The binder covers a mostly helical surface on an HxlR family DNA-binding transcriptional regulator from Nonomuraea maritima. One part of this surface offers tryptophan, methionine and leucine side chains bordered by charged residues, and another runs along a helical stretch near the target's C-terminus.

Target sequence: MTRSRAQDPNVCGVTAAIAVIDGKWKTMLLWLLEAGPRRPGELRRLLPGLTEKVLTQTLREMEADGLVHREVHDVRPLKTEYSLTSFGRELSEAMAPLSDWGHRRLEKLAASQRIS

The starting design, a 70-residue minibinder with three helices: DRRRRLGFLAFVMYNYFAEEAEDEDEDDLLLKAYYGYKDLESFLERNPDVDPATELEEAFRIFERYFRRR

The predicted pose of the binder on its target:
């Protein structure tokens, strides 16, 4: 049974989770950071079309949501790396069961279109 | 869990490509993503030790072919 609380904006955890992954760059950054810490320059090279301004803003939003951690190493030149927090890893892991369900939905959709 | 990461990557690809395909039927977009997922699965089976950057590059190439098809 789906939770339907349209009149209570703070009840549905699904809505809260969806809100933090809204936008194409956040999901891509989550994917890349699962493998370990990465520097901003590496993230830009791996994501064509991602400007430094958009990357910086997106990472700040993700940091504000508690998903990523910014580490500044005290070396010269200063070295900045981003990594997932434990909370960010929990979000990534939570996507898997939803993906499995979605995959089964796509199988049903494909079968339905062949029948019609 | 490699199967679980594959599903997440397919979601990432769908989210990226569907944004630009605003006028298409949602079911058609989802089927394109499903076929991209299957091809990506096949790629990873043939290349079990690729790093995440390589997986992402190949996913872009695979899904772009489906989302550009008519």
């Amino acid at each position: 049974m789906t939770r339907s609380r349209a009149q209570d904006p703070n009840v549905c955890g699904v809505t809260a989770a969806i809100a933090v992954i809204d936008g194409k760059w956040k999901t891509m950054l989550l994917w890349l950071l699962e493998a370990g810490p990465r520097r901003p320059g590496e993230l830009r090279r791996l994501l064509p079309g991602l400007t430094e301004k958009v990357l910086t803003q997106t990472l700040r939003e993700m940091e504000a949501d508690g998903l990523v951690h910014r580490e500044v190493h005290d070396v010269r030149p200063l070295k900045t790396e981003y990594s997932l927090t434990s909370f960010g890893r929990e979000l990534s892991e939570a996507m898997a069961p939803l993906s499995d369900w979605g995959h089964r939905r796509l199988e049903k959709l494909a079968a339905s279109q062949r029948i019609s | 869990d490699r199967r679980r990461r594959l599903g997440f990557l397919a979601f990432v690809m769908y989210n990226y490509f569907a944004e630009e395909a605003e006028d298409e039927d949602e079911d058609d977009l989802l089927l394109k993503a499903y076929y991209g997922y299957k091809d990506l699965e096949s790629f990873l089976e043939r290349n079990p030790d690729v790093d995440p950057a390589t997986e992402l590059e190949e996913a872009f190439r695979i899904f772009e072919r489906y989302f550009r098809r008519r």

Every structure and binding effect described here is a model's prediction, not an experimental measurement. Each mutant makes one edit to the current lead, which at first is the starting design.

## Proline at position 53

What does proline in place of Ala53 do in the binder's third helix, where the alanine touches the target's Leu46? The mutant comes out about level in the prediction, and the current lead stays. Proline touches the same leucine, and the contacts gained elsewhere, including a salt bridge from binder Arg4 to target Glu34, bring no clear advantage.

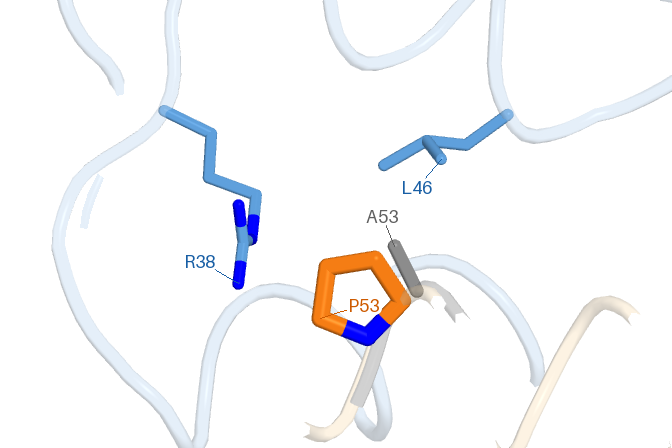
Proline in place of Ala53 near target Arg38 and Leu46, with the old side chain gray, the new one orange and the target's residues blue. Each close-up shows one of several predicted models, with close polar atoms joined by dashes; a bond that most other predictions lack is treated as absent in the text.

## Valine at position 30

Leu30, in the binder's second helix, rests against the target's Leu106, so how does valine in place of Leu30 fare? The prediction is essentially a tie, and leucine stays. The shorter valine makes no lasting target contact, and binder Asp27 loses target Leu109, which suggests that neither contact contributes much.

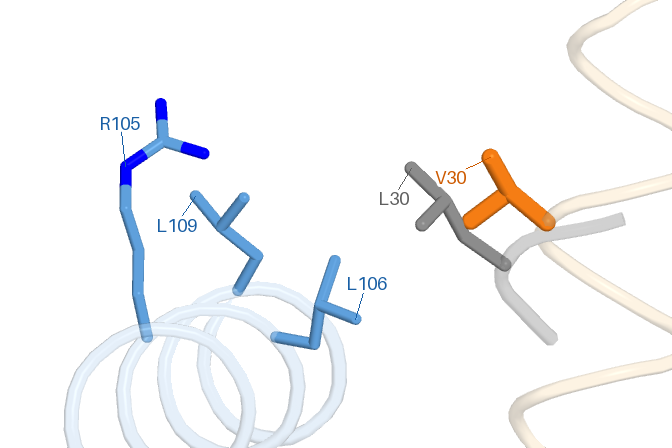
Valine in place of Leu30, with target Arg105, Leu106 and Leu109.

## Tyrosine at position 5

In the binder's first helix, Arg5 lies against the target's Trp31 and forms a salt bridge with its Glu34. What happens with tyrosine in place of Arg5? The mutant comes out behind in the prediction and is dropped. It cannot be placed reliably on the target, so its contacts are unknown, though a neutral tyrosine could not keep the salt bridge.

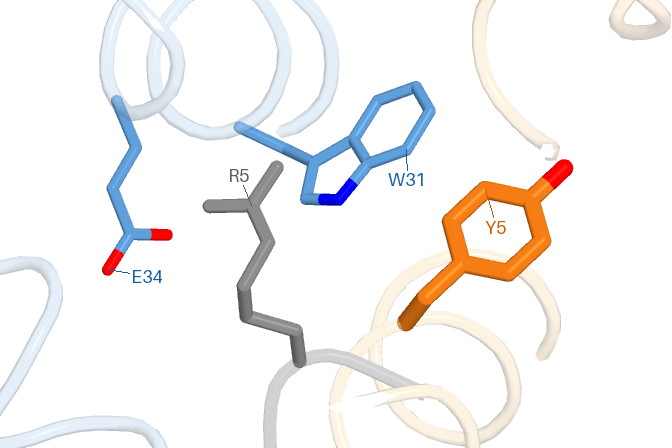
Tyrosine in place of Arg5, with target Trp31 and Glu34.

## Alanine at position 52

What about alanine in place of Pro52, a third-helix residue that touches the target's Ala35? This mutant comes out far ahead in the prediction and becomes the current lead.

The new alanine sits against target Trp31. The binder's Arg4 gains a salt bridge to target Glu34 and a hydrogen bond to target Ser92, while its Arg5 gains a backbone hydrogen bond with Trp31. Removing proline's rigid ring may let the first and third helices settle more favorably around the tryptophan.

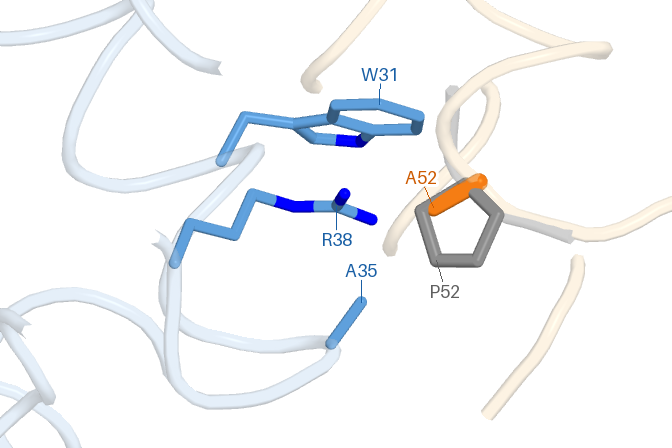
Alanine in place of Pro52, with target Trp31, Ala35 and Arg38.

## Phenylalanine at position 34

Tyr34, in the binder's second helix, lies across the target's Leu106, Glu107 and Ala110. What follows from phenylalanine in place of Tyr34, which removes a hydroxyl group? The mutant falls far behind in the prediction, so tyrosine stays.

The ring keeps those neighbors and adds target His103, so the local contacts do not explain the result. The binder's first helix does lose contacts with target Thr27, Glu34 and Ser92, perhaps reflecting a shift in how the whole binder sits.

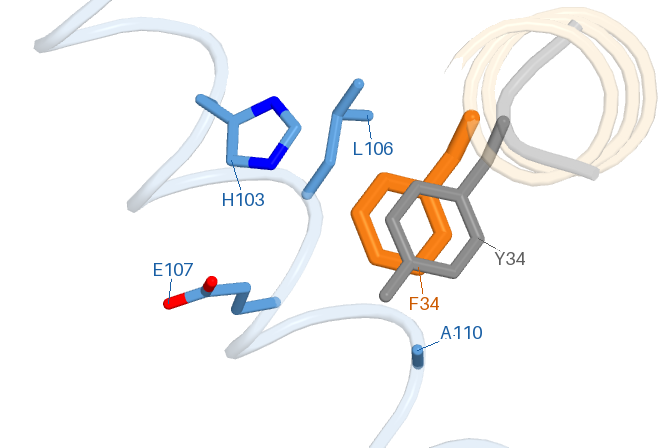
Phenylalanine in place of Tyr34, with target His103, Leu106, Glu107 and Ala110.

## Alanine at position 12

How does alanine in place of Val12 do in the first helix, where the valine nestles against the target's Thr27 and Met28? It comes out far behind in the prediction and is set aside. Alanine reaches only Met28, and the binder's Arg4 and Arg5 lose the polar contacts that came with Ala52. Valine's branched side chain probably fills space that helps seat this helix.

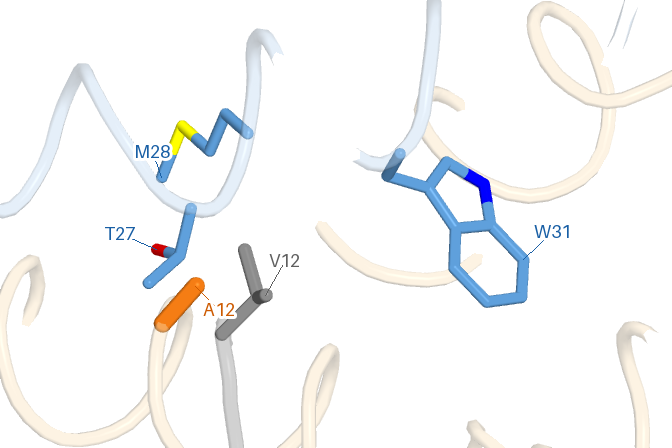
Alanine in place of Val12, with target Thr27, Met28 and Trp31.

## Lysine at position 5

The binder's Arg5 now lies against target Trp31, hydrogen-bonds to its backbone and pairs with target Glu34. What comes of lysine in place of Arg5? The prediction puts the mutant far behind, and arginine stays.

Lysine still touches Trp31 but makes none of those polar contacts. Binder Arg4 also loses its bonds to target Glu34 and Ser92, and binder Ala52 leaves Trp31. Positive charge alone seems insufficient, and arginine's longer reach and broad, hydrogen-bonding guanidinium group probably matter.

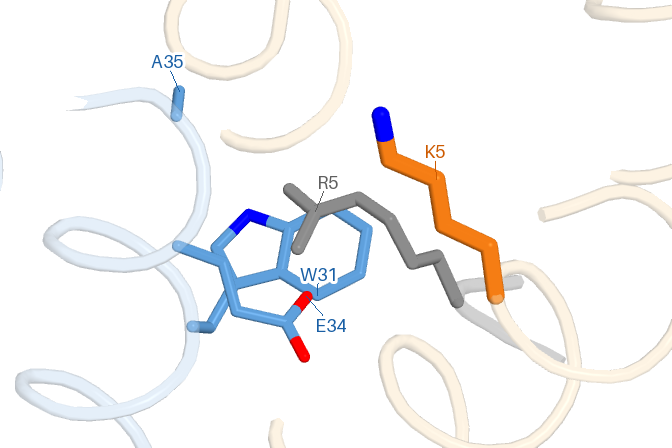
Lysine in place of Arg5, with target Trp31, Glu34 and Ala35.

## Tryptophan at position 57

Glu57, in the binder's third helix, touches Leu46 in a target loop. What does tryptophan in place of Glu57 bring? The mutant comes out behind in the prediction and is not kept.

The large ring meets target Pro48 instead. Binder Asn15 and Ala52 gain hydrogen bonds to the target, but binder Arg5 loses its hydrogen bonding with target Trp31 and its close fit against target Glu34. That disturbance may outweigh the gains.

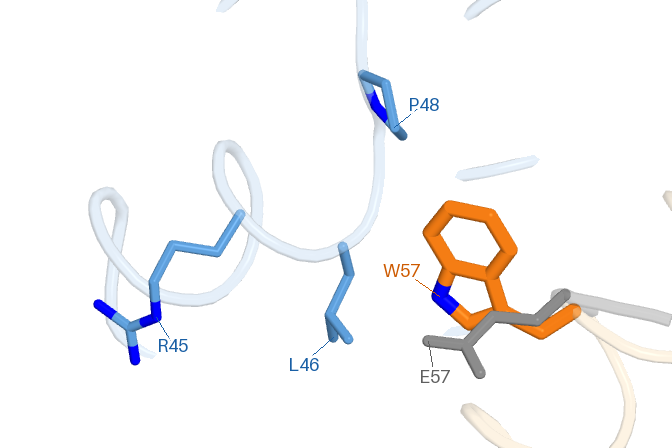
Tryptophan in place of Glu57, with target Arg45, Leu46 and Pro48.

## Serine at position 31

What is the effect of serine in place of Leu31, a second-helix residue that meets the target's Leu109, Ala110 and Gln113? The mutant lands far behind in the prediction, and leucine stays.

Small, polar serine holds no stable contact with that patch. Some contacts appear elsewhere, including a salt bridge from binder Arg3 to target Asp100, while binder Arg4 and Arg5 lose hydrogen bonds. The leucine probably serves as a hydrophobic anchor for the second helix.

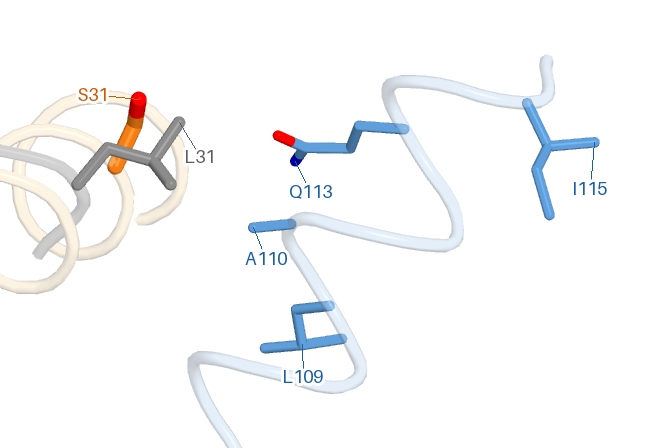
Serine in place of Leu31, with target Leu109, Ala110, Gln113 and Ile115.

## Glycine at position 5

How does the binder respond to glycine in place of Arg5, the partner of target Trp31 and Glu34? It comes out far behind in the prediction, and the edit is dropped. With no side chain, glycine only grazes Trp31, and binder Arg4 loses its links to target Glu34, Ser92 and Ala96. The missing arginine contacts are the likely cause, and glycine may also loosen the helix.

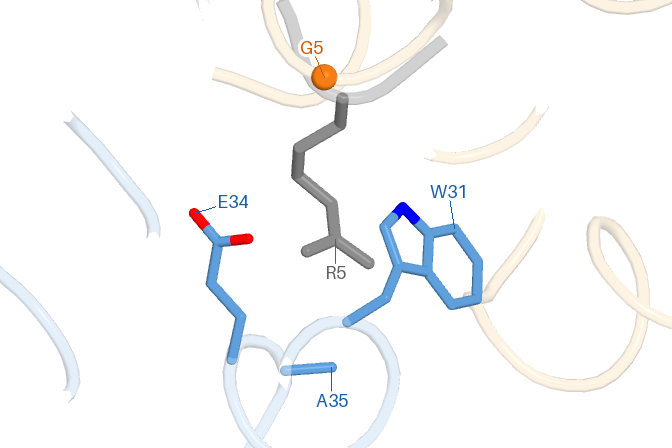
Glycine in place of Arg5, with target Trp31, Glu34 and Ala35.

## Arginine at position 7

Gly7, in the binder's first helix, just brushes the target's Ser99. What changes with arginine in place of Gly7? The mutant comes out ahead in the prediction and becomes the current lead, carrying Ala52 with it.

Arg7 forms a salt bridge with target Asp100 and both touches and hydrogen-bonds to target His103, which binder Tyr34 now meets as well. The long, positive side chain appears to reach a polar patch that glycine leaves unused, and it may also steady the helix.

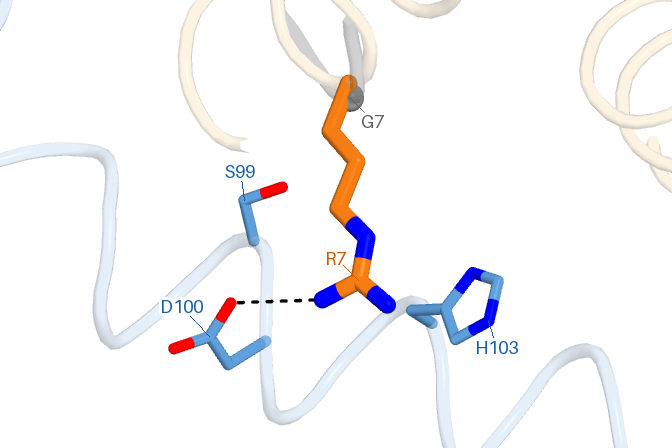
Arginine in place of Gly7, with target Ser99, Asp100 and His103.

## Histidine at position 5

With the binder's Arg5 still bonded to target Trp31 and Glu34, how does histidine in place of Arg5 compare? The mutant ends up far behind in the prediction, so arginine remains. Histidine stays against Trp31 and keeps a backbone hydrogen bond with it, but loses Glu34, while binder Phe8 loses target Thr27. Like lysine, it seems unable to engage both of arginine's partners at once.

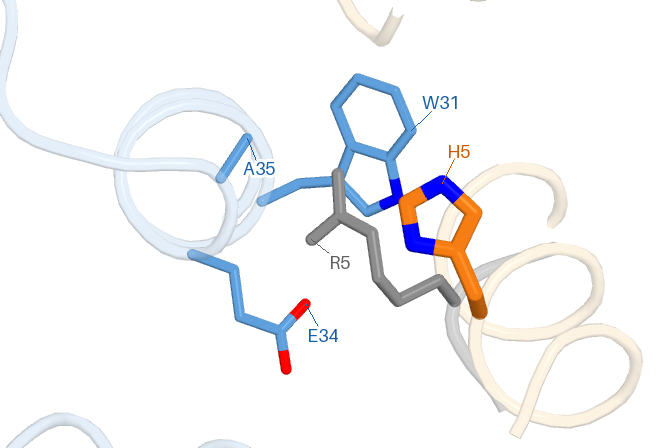
Histidine in place of Arg5, with target Trp31, Glu34 and Ala35.

## Leucine at position 16

The binder's Tyr16, in the first helix, contacts target Lys24, Trp25 and Met28 and hydrogen-bonds to the backbone of target Pro48. Where does leucine in place of Tyr16 leave the design? It comes out behind in the prediction, and tyrosine stays.

Leucine keeps Lys24 and Met28 but loses Trp25 and the hydrogen bond, and binder Leu56 loses target Trp31. This site probably suits a broad ring with a polar tip that can reach the loop.

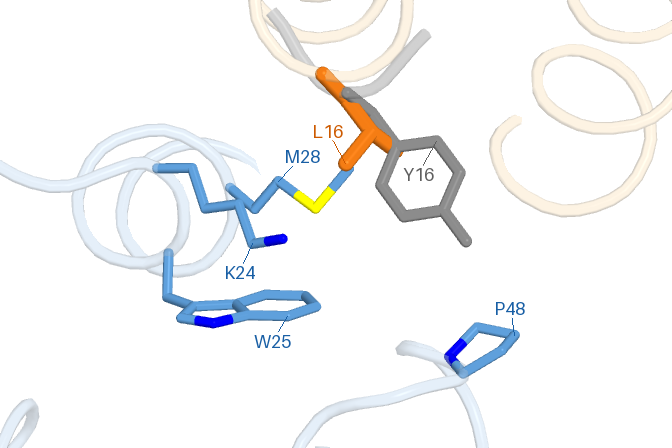
Leucine in place of Tyr16, with target Lys24, Trp25, Met28 and Pro48.

## Aspartate at position 55

What happens with aspartate in place of Glu55, a third-helix residue lying against the target's Trp31? The prediction places this mutant far behind, and it is set aside.

Aspartate has the same charge but is one carbon shorter, and it makes no persistent target contact. The first helix loses contacts too, including the hydrogen bond from binder Arg7 to target His103. Glutamate's length seems to be what lets it rest against the tryptophan.

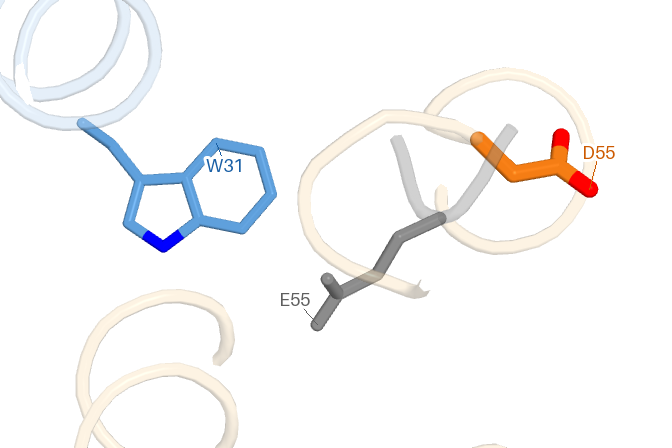
Aspartate in place of Glu55, with target Trp31.

## Glutamine at position 15

What happens with glutamine in place of Asn15, a first-helix residue lying against the target's Lys24? This mutant comes out ahead in the prediction and becomes the current lead, retaining Ala52 and Arg7.

Glutamine keeps the Lys24 contact and adds hydrogen bonds to target Thr27 and the backbone of target Ile21. Its extra carbon probably brings the amide within comfortable reach of both.

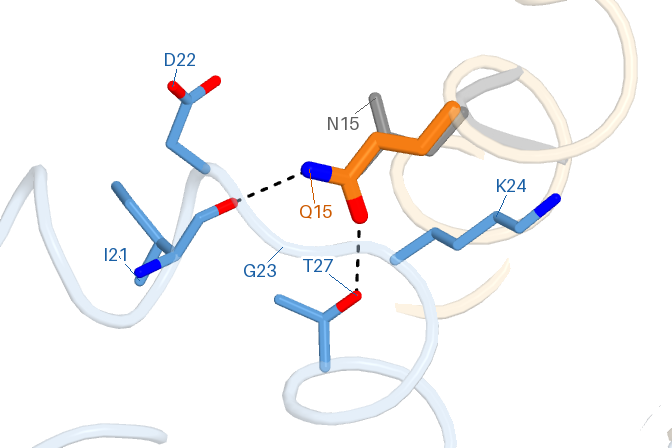
Glutamine in place of Asn15, with target Ile21, Asp22, Gly23, Lys24 and Thr27.

## Asparagine at position 66

Tyr66, in the binder's third helix, has no regular partner on the target. Does asparagine in place of Tyr66 matter? The two designs come out roughly even in the prediction, and the current lead stands. Asparagine finds no lasting partner either, as expected outside the interface, and a looser fit of binder Glu19 against target Lys24 has no clear cost.

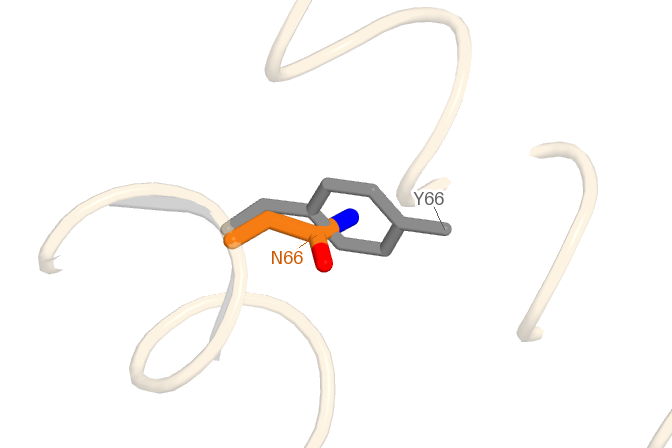
Asparagine in place of Tyr66, with no target residue near enough to be drawn.

## Alanine at position 57

How does alanine in place of Glu57 fare, given that the glutamate touches the target's Leu46? The mutant comes out about level in the prediction and is not carried forward. Alanine makes no sustained target contact, so glutamate's touch on Leu46 looks dispensable. Tryptophan's earlier setback therefore more likely reflects added bulk than the loss of glutamate.

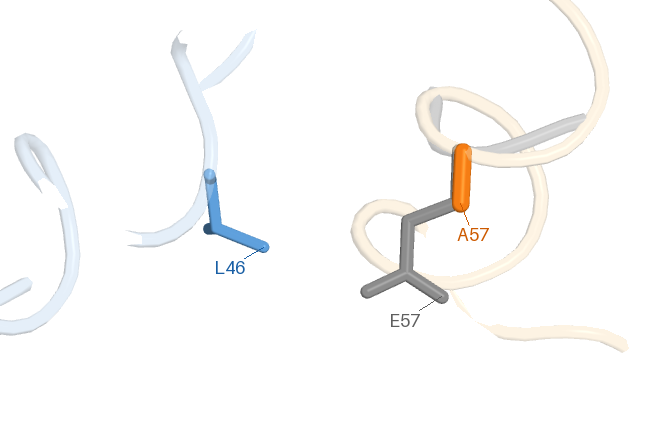
Alanine in place of Glu57, with target Leu46.

## What this target wants

The best design overall has alanine in place of Pro52, arginine in place of Gly7 and glutamine in place of Asn15. It comes out far ahead of the starting design in the prediction, and its interface is modelled with confidence.

Final sequence: DRRRRLRFLAFVMYQYFAEEAEDEDEDDLLLKAYYGYKDLESFLERNPDVDAATELEEAFRIFERYFRRR

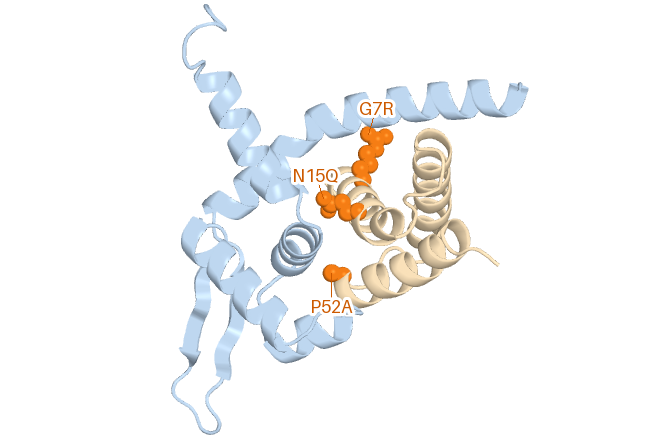
The whole final complex, with the target pale blue, the binder pale orange and the side chains that differ from the start shown as orange spheres.

The predictions favor a binder that surrounds the target's Trp31. That means arginine at binder position 5, which also pairs with target Glu34, a small alanine at 52 and the full length of glutamate at 55. Binder Phe8, Leu9 and Leu56 complete the cluster, though no edit tests them.

Along the first helix, the predictions favor valine at 12 against target Thr27 and Met28, and tyrosine at 16 reaching the backbone of target Pro48. They also reward polar side chains long enough to find partners: arginine at 7 for target Asp100, and glutamine at 15 for target Ile21 and Thr27. On the second helix, they prefer hydrophobic leucine at 31 and tyrosine over phenylalanine at 34, both facing the target's C-terminal stretch.

Binder positions 30, 53 and 66 tolerate the edits tried, and 57 accepts alanine. For predicted binding, the things to avoid are proline at 52, tryptophan's bulk at 57, replacements for Arg5, and smaller side chains at 12, 16, 31, 34 or 55, even when the swap looks chemically conservative.